The target is the PTS sugar transporter subunit IIB from Erysipelotrichaceae: MNVLLVCSGGVSASIFMKKLKQMAEEKKIKFQLKACSLSSVTNTDILLLSPQVAYAKRQLQVYVEDEAHLIQINNFDYASLNTNNVLNEIMNIYTKDMGCK

The starting binder is an antibody Fv, numbered sequentially along each chain: VH: QVQLVQSGAEVKKPGASVKVSCKASGYTSTISYMNWVRQATGQGLEWMGGMHPKHGLAGYAQKFQGRVTMTTNTAISTAYMELSSLRSEDTAVYYCVRVDLLVSPDSLIEKSHPWGQGTLVTVSS VL: QSVLTQPPSASGTPGQRVTISCSGSSSNIGGNDVSWYQQLPGTAPKLLIYSNNKRLSGVPDRFSGSKSGTSASLAIGGLQSEDEADYYCAAGYDVDTDNGVFGGGTRLTVL

In silico complex, binder last:
Amino acid sequence: MNVLLVCSGGVSASIFMKKLKQMAEEKKIKFQLKACSLSSVTNTDILLLSPQVAYAKRQLQVYVEDEAHLIQINNFDYASLNTNNVLNEIMNIYTKDMGCK
Amino acid sequence: QVQLVQSGAEVKKPGASVKVSCKASGYTSTISYMNWVRQATGQGLEWMGGMHPKHGLAGYAQKFQGRVTMTTNTAISTAYMELSSLRSEDTAVYYCVRVDLLVSPDSLIEKSHPWGQGTLVTVSS
Amino acid sequence: QSVLTQPPSASGTPGQRVTISCSGSSSNIGGNDVSWYQQLPGTAPKLLIYSNNKRLSGVPDRFSGSKSGTSASLAIGGLQSEDEADYYCAAGYDVDTDNGVFGGGTRLTVL
């Protein structure tokens, strides 16, 4: 499962990615996590949006097969490095796809 | 109002390490990062990395990966930047910069203020 | 070199309006808030403008910022001799490379 974080600017994106990878590893969750800028976005299973790129949400929906696979990161979660909610949303999509099979 | 005071100038030989401190004082907001930026003499500003002092997580510019470590001692409100394997091109003024995250349900705004006074690190044989 | 392009120099006479440009791409200015810094000789940089067009408290209103597409601009109206300084724009960075994104700087001379 490929997860792509679309983000822009600041040290906060790099640190959020590190925190998210650490939490996924602690919970033994297997997915590929990469970051990109708006200009480098490609098709992916799940697309995460940092708060700074929220304005582009509608335009970015073409890169995922389902609107529910585009996740806007909560502003307070992003700022506080609370990755639990984002990770839970990712896992809800993953388990729903597995359940549909 | 937050003020940042950095440690004094340092002279180092190539291959050594330097550790610059940055002490914060005054009232502070709830959520902030500490960035580190350097400036070689007569040159522009170069971002090195930053860290979240509460979580102890740092993000480093690719150019400095493997040579830089950013840490904090929250008990004394002090951030540290350590640069190893120094070369002559590392001669620069090193600044700490506080970045406040102004968060609301509708926005997240970064405000890079204040800056420390700078620490000159000279690398010469 | 710097990801954001600024003219290396600019000049004006007291009372004039000067504009300093900052050109980037969709991966930095296009997707990020822009900040502007003033650096007086021998001192640390000082934040002037954040979030594209917001002045830091205490910055005179003759300083203004704007952003359009992948470019940003700092305007200084009513130019004064104390405005002679280096000016830097900054935006986000390309997260694929972790490059921090300062412009190369513009040296403003007040004639």
């Amino acid at each position: 499962m490929n997860v792509l974080l679309v983000c822009s600017g600041g040290v906060s994106a790099s640190i959020f990615m590190k925190k998210l990878k650490q939490m996924a590893e602690e919970k033994k969750i297997k997915f590929q996590l990469k970051a990109c800028s708006l200009s480098s976005v490609t098709n992916t299973d799940i697309l995460l949006l940092s708060p700074q790129v929220a304005y582009a949400k509608r335009q970015l929906q073409v890169y995922v097969e389902d609107e529910a696979h585009l996740i806007q990161i909560n502003n307070f979660d992003y700022a506080s490095l609370n990755t639990n909610n984002v990770l839970n949303e990712i896992m809800n999509i993953y388990t729903k796809d597995m359940g549909c099979k | 109002q937050v003020q940042l005071v950095q440690s004094g100038a340092e002279v180092k030989k190539p291959g050594a390490s330097v550790k610059v401190s940055c002490k914060a004082s005054g009232y502070t907001s709830t959520i902030s990062y500490m960035n580190w930026v350097r400036q070689a003499t007569g040159q522009g500003l170069e971002w090195m990395g930053g860290m979240h002092p509460k979580h102890g997580l740092a993000g480093y510019a690719q150019k400095f990966q493997g040579r830089v470590t950013m840490t904090t001692n929250t008990a004394i409100s002090t951030a540290y930047m350590e640069l190893s394997s120094l070369r002559s091109e590392d001669t620069a003024v090193y600044y700490c910069v506080r970045v406040d995250l102004l968060v609301s349900p509708d926005s997240l705004i970064e405000k890079s203020h204040p800056w420390g006074q700078g620490t000159l690190v000279t690398v010469s044989s | 070199q710097s990801v954001l392009t600024q003219p290396p120099s600019a000049s004006g006479t007291p009372g004039q309006r000067v504009t300093i440009s900052c050109s980037g791409s969709s991966s930095n200015i296009g997707g990020n808030d822009v900040s502007w810094y003033q650096q007086l000789p021998g001192t640390a940089p000082k934040l002037l403008i954040y979030s594209n067009n917001k002045r830091l408290s205490g910055v005179p209103d003759r300083f203004s910022g704007s952003k359009s597409g992948t470019s940003a601009s700092l305007a200084i109206g009513g130019l004064q001799s104390e405005d002679e300084a280096d000016y830097y724009c900054a935006a986000g960075y390309d997260v694929d490379t972790d490059n921090g994104v300062f412009g190369g700087g513009t040296r403003l001379t007040v004639l």

The target's site includes the C7–G10 loop, the helix beginning at V11, and patches around S37 and A79. Nothing here is measured in a lab: structures and outcomes alike are computed. Each round alters the parent sequence, the best design so far, and only improvements carry forward.

Problem: Round 1 is heavy-chain A58->Q + heavy-chain L101->T + light-chain G30->L. The A58 and G30 backbones hydrogen-bond to target K18 and Y55 respectively, and L101 meets target A79. Does this variant hold on any differently?

Solution: Yes, it is predicted to lose much of its hold. No reliable complex emerges, so no single change can be blamed.

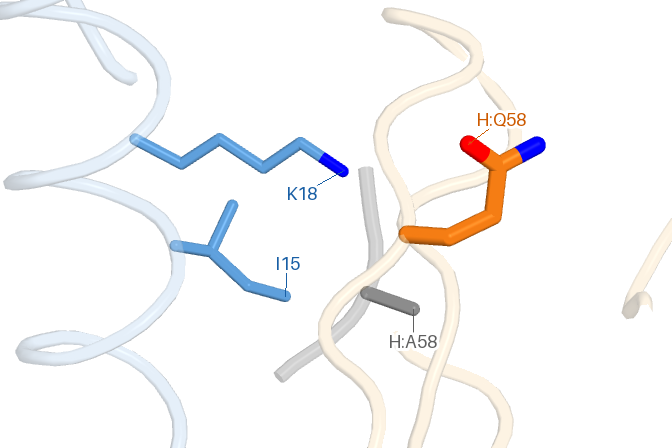
Heavy-chain A58->Q near target I15 and K18, with the old side chain gray, the new orange and target residues blue. These views use one predicted model apiece and draw its polar contacts as dashes; a bond that most other predictions lack is treated as absent in the text.

Problem: Light-chain G31 grazes target S8, Q52, V53 and Y55, while light-chain G92 has no steady partner. Is G31->D + G92->S expected to increase affinity?

Solution: No; a large decrease is expected. The binder's placement becomes uncertain, leaving the cause unexplained.

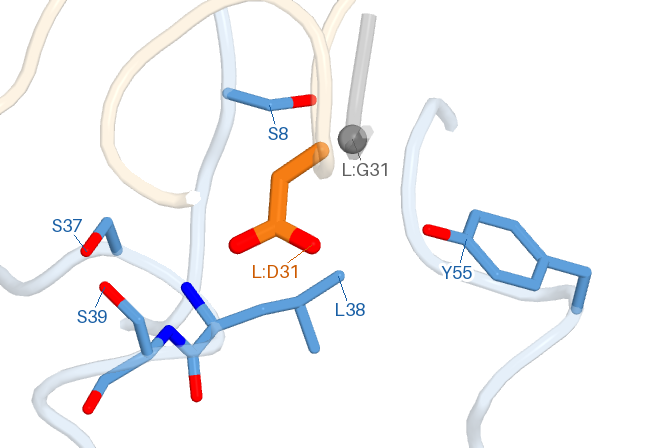
Light-chain G31->D, laid onto the parent's pose, near target S37, L38 and S39.

Problem: Heavy-chain Y33 rests against target V11, S12 and I15. Light-chain G30 bonds to target Y55, which light-chain G31 grazes. Could Y33->M + G30->R + G31->N tighten the hold?

Solution: No, the predicted hold stays similar. M33 keeps only target V11 and N31 takes over bonding to target Y55. A new bond from heavy-chain H52 to target A79 may offset the lost packing.

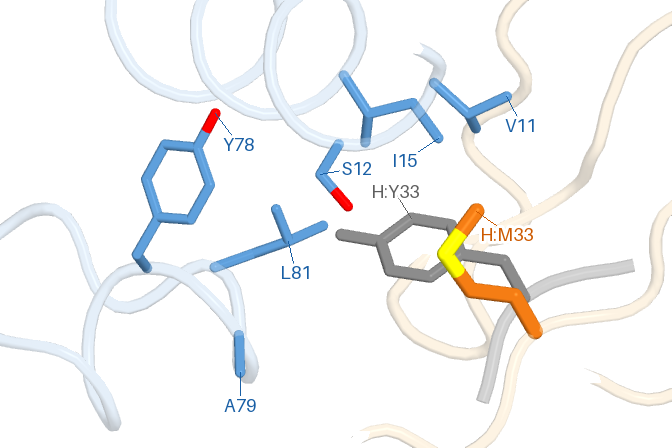
Heavy-chain Y33->M near target V11, S12 and I15.

Problem: Round 4 is light-chain G31->D + G92->S + N99->P. G31 only brushes the target, and the others lack steady contacts. Does the hold change?

Solution: Yes, it is predicted to hold on better, and becomes the parent sequence. D31 hydrogen-bonds to target S37, L38 and S39, S92 meets target G9, and P99 lies against target G10, bonding backbone to backbone. Only the proline separates this from round 2; it probably shapes its loop to fit.

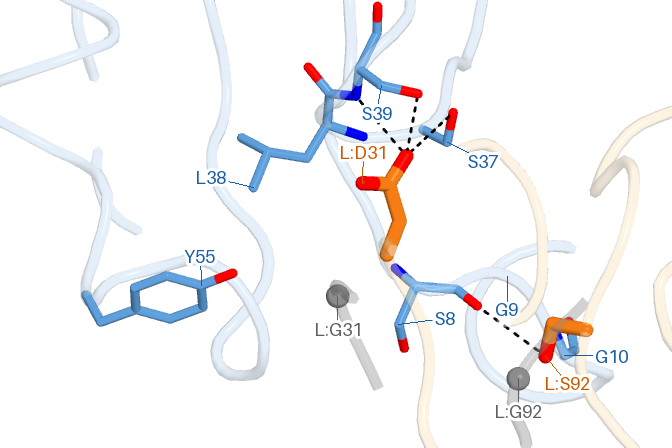
Light-chain G31->D + G92->S near target G9, S37 and S39.

Problem: Heavy-chain N35 skims target V11, and the heavy-chain P105 backbone bonds to target N75. Is N35->I + P105->H expected to increase affinity?

Solution: No; essentially no change is expected. I35 meets target V11, and H105 keeps the backbone bond, which apparently does not require proline.

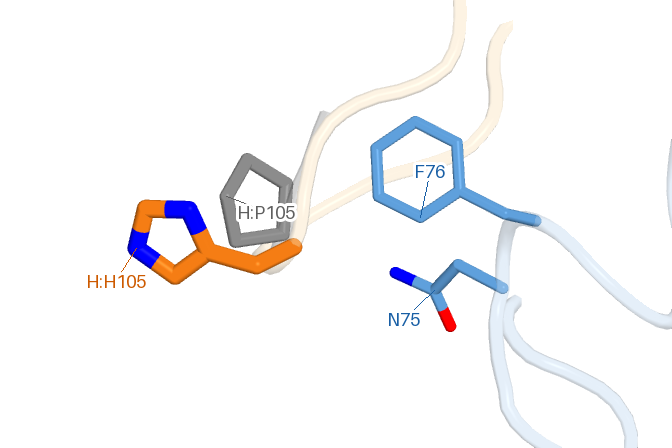
Heavy-chain P105->H near target N75 and F76.

Problem: Heavy-chain I31 sits against target A79, while light-chain D96 has no regular partner. Could I31->V + D96->L give a tighter hold?

Solution: No, a far looser hold is predicted, with no dependable pose. The contacts do not explain so large a loss.

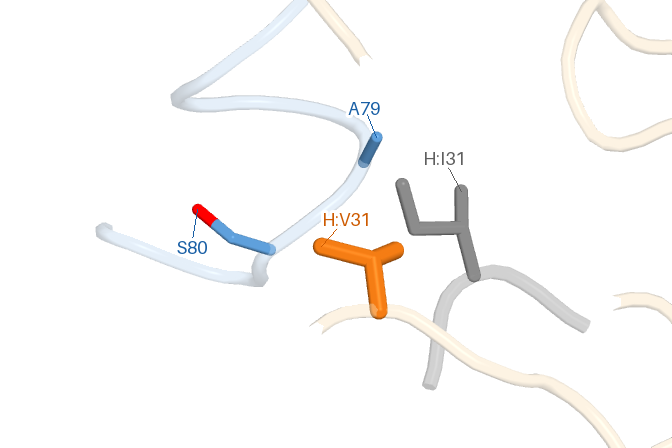
Heavy-chain I31->V near target A79 and S80.

Problem: Round 7 is heavy-chain N35->D + L101->D + L108->F. N35 grazes target V11, both leucines touch target A79, and L108 also meets target P51. Does the binder hold on differently?

Solution: Yes, its predicted hold drops sharply, and its placement is unresolved. Burying two carboxylates near nonpolar residues is plausibly costly, and phenylalanine may crowd the site.

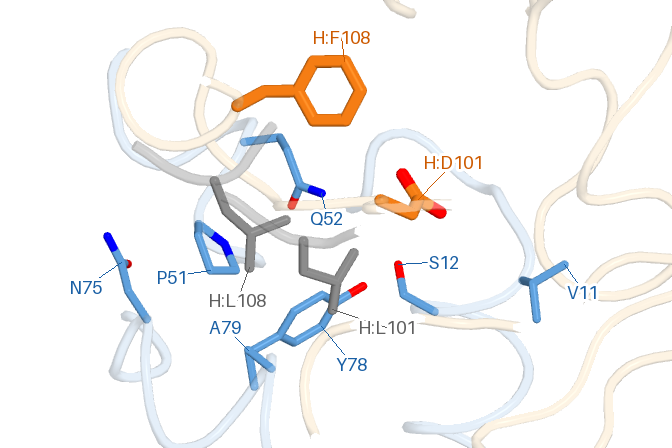
Heavy-chain L108->F + L101->D, laid onto the parent's pose, near target P51 and A79.

Problem: Light-chain D31 bonds to target S37–S39, and light-chain P99 to target G10. Is D31->M + P99->R expected to increase affinity?

Solution: No; a decrease is expected. M31 touches target S8 and L38 without hydrogen bonds, and R99 finds no steady partner. Either loss could be responsible.

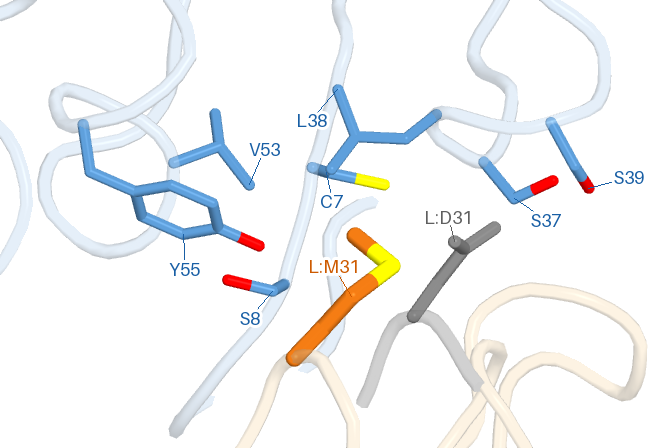
Light-chain D31->M near target S8, L38 and S39.

Problem: Heavy-chain L101 leans on target A79, and light-chain P99 on target G10. Could L101->Q + P99->A tighten the hold?

Solution: No, the modelled hold is much looser, without a trustworthy pose. Greater polarity at one position and flexibility at the other may both contribute.

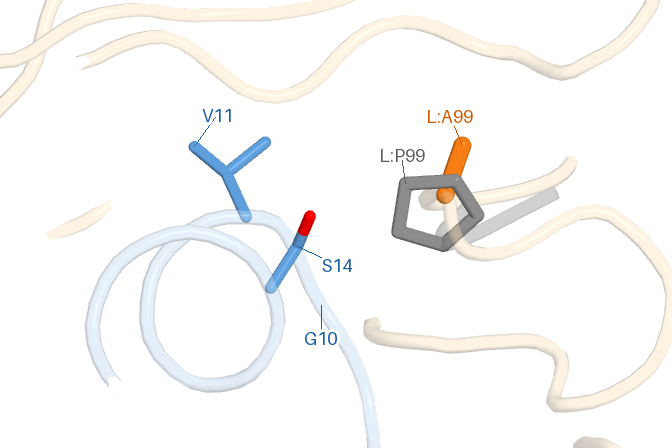
Light-chain P99->A, laid onto the parent's pose, near target G10, V11 and S14.

Problem: Round 10 is heavy-chain G50->I + heavy-chain L57->Y + light-chain S27->A. G50 skims target V11 and I15, L57 covers target I15 and K19, and S27 brushes target S37 and S39. Does the hold change?

Solution: Yes, it is predicted to weaken greatly. I50 presses against target V11 and I15, and Y57 adds bonds to target K18, K19 and Q22. However, heavy-chain Y33 loses target V11 and light-chain P99 loses target G10, suggesting that the added bulk displaces more valuable contacts.

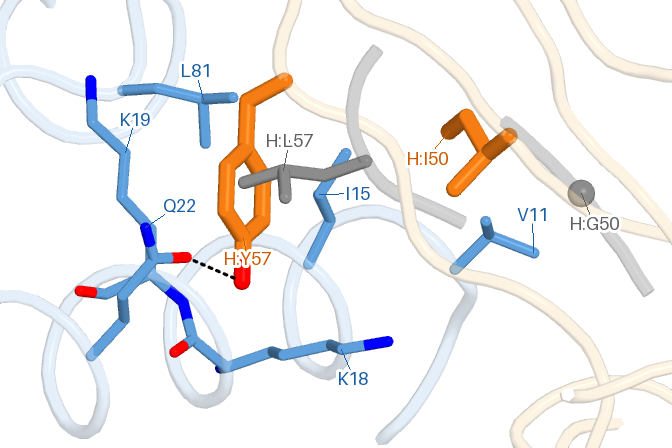
Heavy-chain L57->Y + G50->I near target V11, I15, K19 and Q22.

Problem: The heavy-chain S107 backbone bonds to target N75, and light-chain S92 meets target G9. Is S107->E + S92->G expected to increase affinity?

Solution: No; about the same affinity is expected. E107 only grazes target N75, and G92 target S8, so neither serine seems essential here.

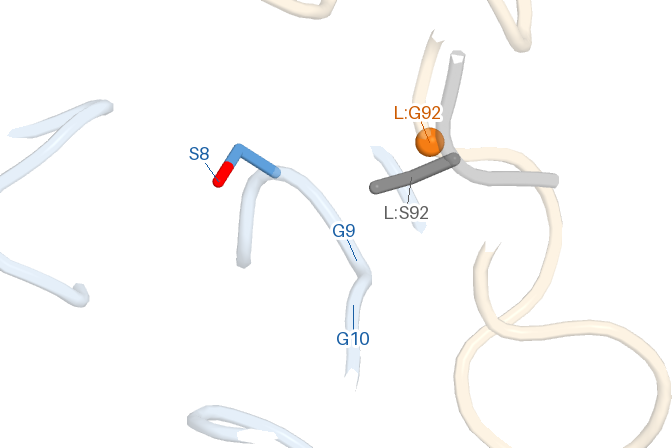
Light-chain S92->G near target S8, G9 and G10.

Problem: Light-chain D31 bonds to target S37–S39, while light-chain V95 nestles among target C7, A13, S14 and A35. Could D31->Y + V95->L give a tighter hold?

Solution: No, a looser hold is predicted. Y31 stays on its patch but bonds only to target S39. L95 loses steady contact, perhaps because leucine is too long for that niche.

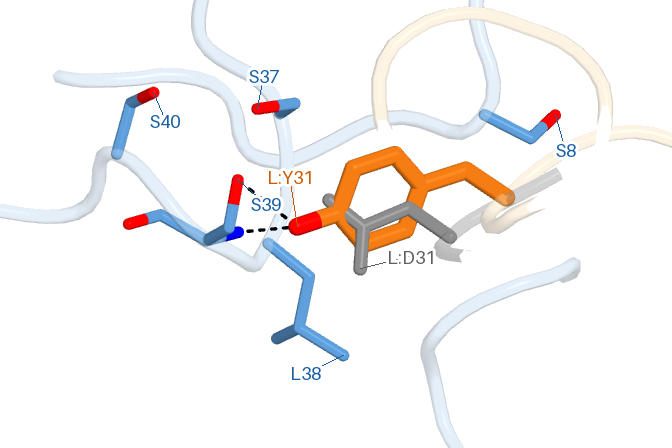
Light-chain D31->Y near target S37, L38 and S39.

Problem: Round 13 is heavy-chain V103->I + S104->T + S107->T. V103 touches target N75 and F76, and both serine backbones bond to that asparagine. Does this variant hold on differently?

Solution: Yes, it is predicted to lose hold. I103 reaches target A79, but heavy-chain L101 and L108 lose it, and heavy-chain E110 drops its bond to target S12. T104 keeps its bond while T107 does not. The extra methyl groups may shift the loop.

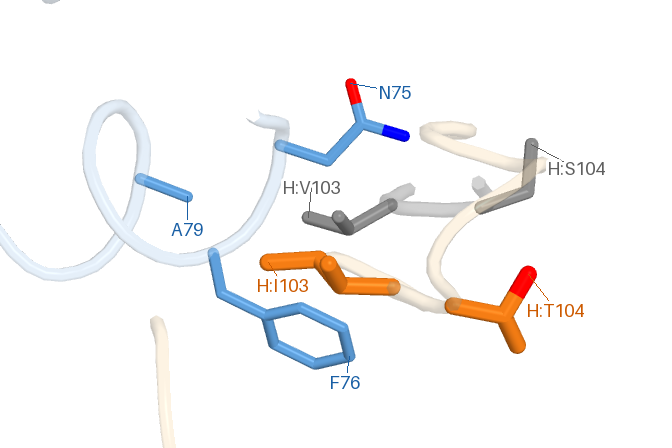
Heavy-chain V103->I + S104->T near target N75, F76 and A79.

Problem: Light-chain N32 rests on target S8, while light-chain D96 makes no lasting contact. Is N32->S + D96->E expected to increase affinity?

Solution: Yes, an increase is expected, and both changes enter the parent sequence. S32 merely brushes target S8, but E96 lies against target M17 and forms a salt bridge with target K21. Glutamate's extra carbon likely supplies the reach.

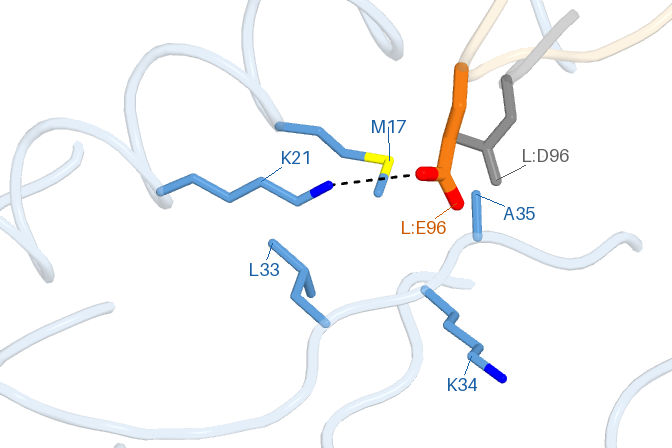
Light-chain D96->E near target M17 and K21.

Problem: Neither heavy-chain H113 nor light-chain G100 steadily touches the target. Could H113->D + G100->I tighten the hold?

Solution: Yes, a tighter hold is predicted, and both carry forward. I100 covers target G10, and heavy-chain E110 gains contact with target V11. Filling space beside the target's glycine may help, though D113, still without a partner, could act indirectly.

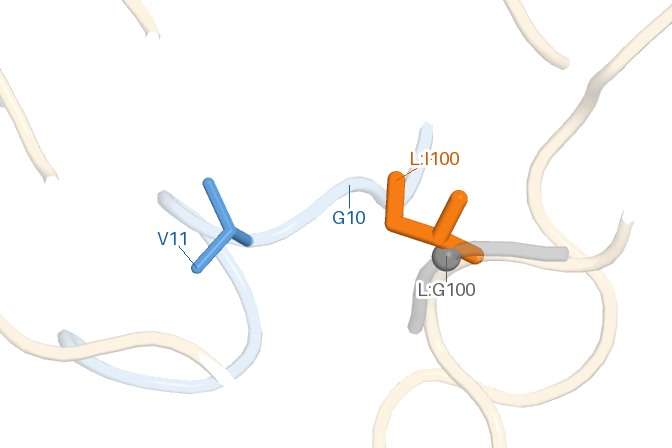
Light-chain G100->I near target G10 and V11.

Problem: Heavy-chain H52 meets target L81, and heavy-chain G59 skims target I15 and K18. If we swap in H52->G + G59->Q, does the hold change?

Solution: Not really; it is predicted to be much as before. Q59 bonds to target S14, but G52 only grazes target L81 and heavy-chain H55 loses its contacts, so the effects may cancel.

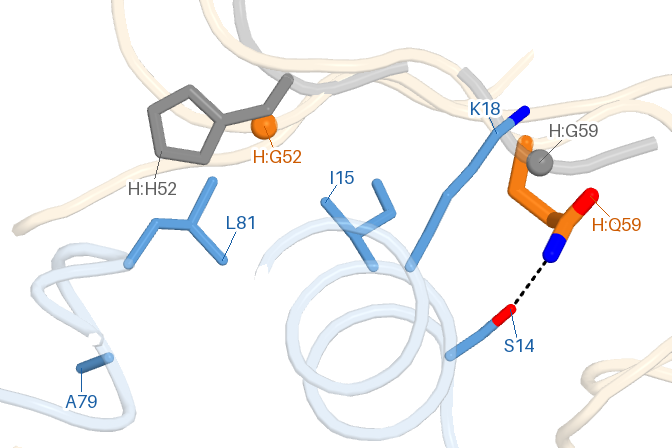
Heavy-chain G59->Q + H52->G near target S14, I15 and L81.

Problem: Heavy-chain G59 grazes target I15 and K18, while heavy-chain E110 bonds to the backbones of target V11 and S12 and to that serine's hydroxyl. Is G59->K + E110->D expected to increase affinity?

Solution: No; a large decrease is expected. K59 touches target S14 and I15, and D110 keeps only the hydroxyl bond. Aspartate is probably too short to cap the helix's exposed amides, and the lysine may also repel target K18.

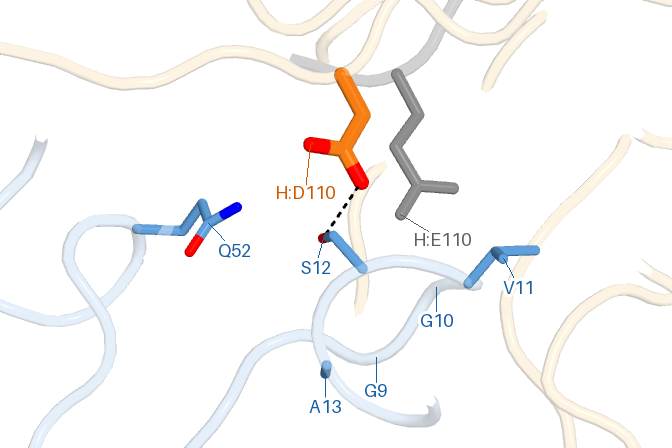
Heavy-chain E110->D near target G10, V11 and S12.

Problem: Round 18 is heavy-chain G59->S + heavy-chain D106->S + light-chain D33->P. G59 lightly touches target I15 and K18, D106 target N75, and D33 target S8. Could this tighten the hold?

Solution: Yes, the predicted hold is tighter, and all three are kept. S59 bonds to target S14, while S106 and P33 remain peripheral. That bond may help, this time with heavy-chain H52 intact, but removing two negative charges or stiffening the light-chain loop could also matter.

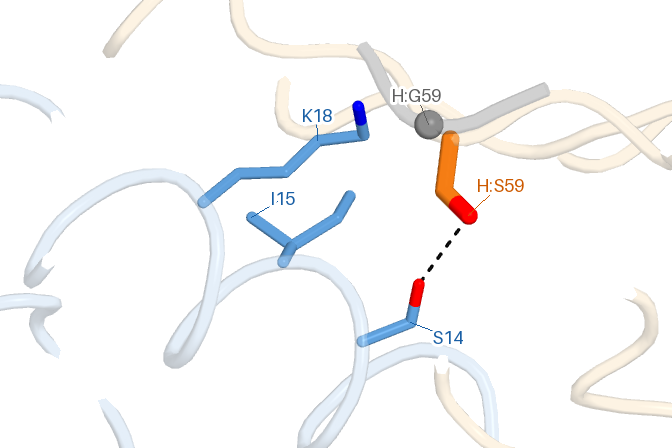
Heavy-chain G59->S near target S14, I15 and K18.

Round 18 gives the best design overall, predicted to bind far better than the start: VH: QVQLVQSGAEVKKPGASVKVSCKASGYTSTISYMNWVRQATGQGLEWMGGMHPKHGLASYAQKFQGRVTMTTNTAISTAYMELSSLRSEDTAVYYCVRVDLLVSPSSLIEKSDPWGQGTLVTVSS VL: QSVLTQPPSASGTPGQRVTISCSGSSSNIGDSPVSWYQQLPGTAPKLLIYSNNKRLSGVPDRFSGSKSGTSASLAIGGLQSEDEADYYCAASYDVETDPIVFGGGTRLTVL

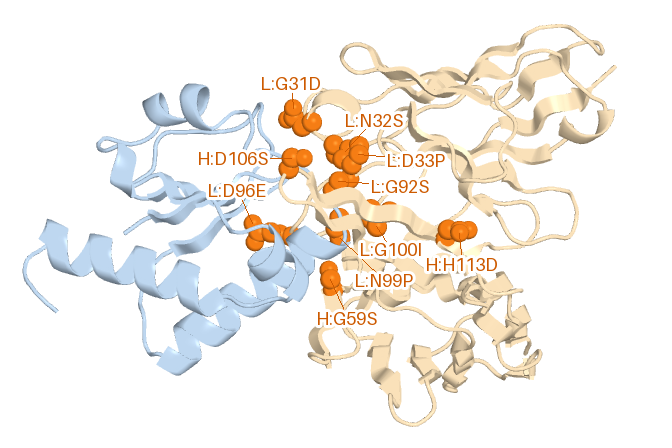
The final complex, with the target pale blue, the binder pale orange and side chains that differ from the start as orange spheres.

The predictions favor a close fit around the target's C7–G10 loop and the start of its adjoining helix. The light chain supplies compact V95, rigid P99 and nonpolar I100, while heavy-chain E110 offers a carboxylate long enough to reach the helix backbone. Of the retained changes, only light-chain N99->P is isolated by a direct comparison.

Around that core, they favor light-chain D31 at target S37–S39, light-chain E96 at target K21, and a small hydrogen-bonding residue, heavy-chain S59, at target S14. Nonpolar heavy-chain I31, L101, V103 and L108 surround target A79. The predictions disfavor variants that make heavy-chain L101 polar, replace light-chain P99, shorten heavy-chain E110, or add bulk that gains new contacts at the expense of established ones.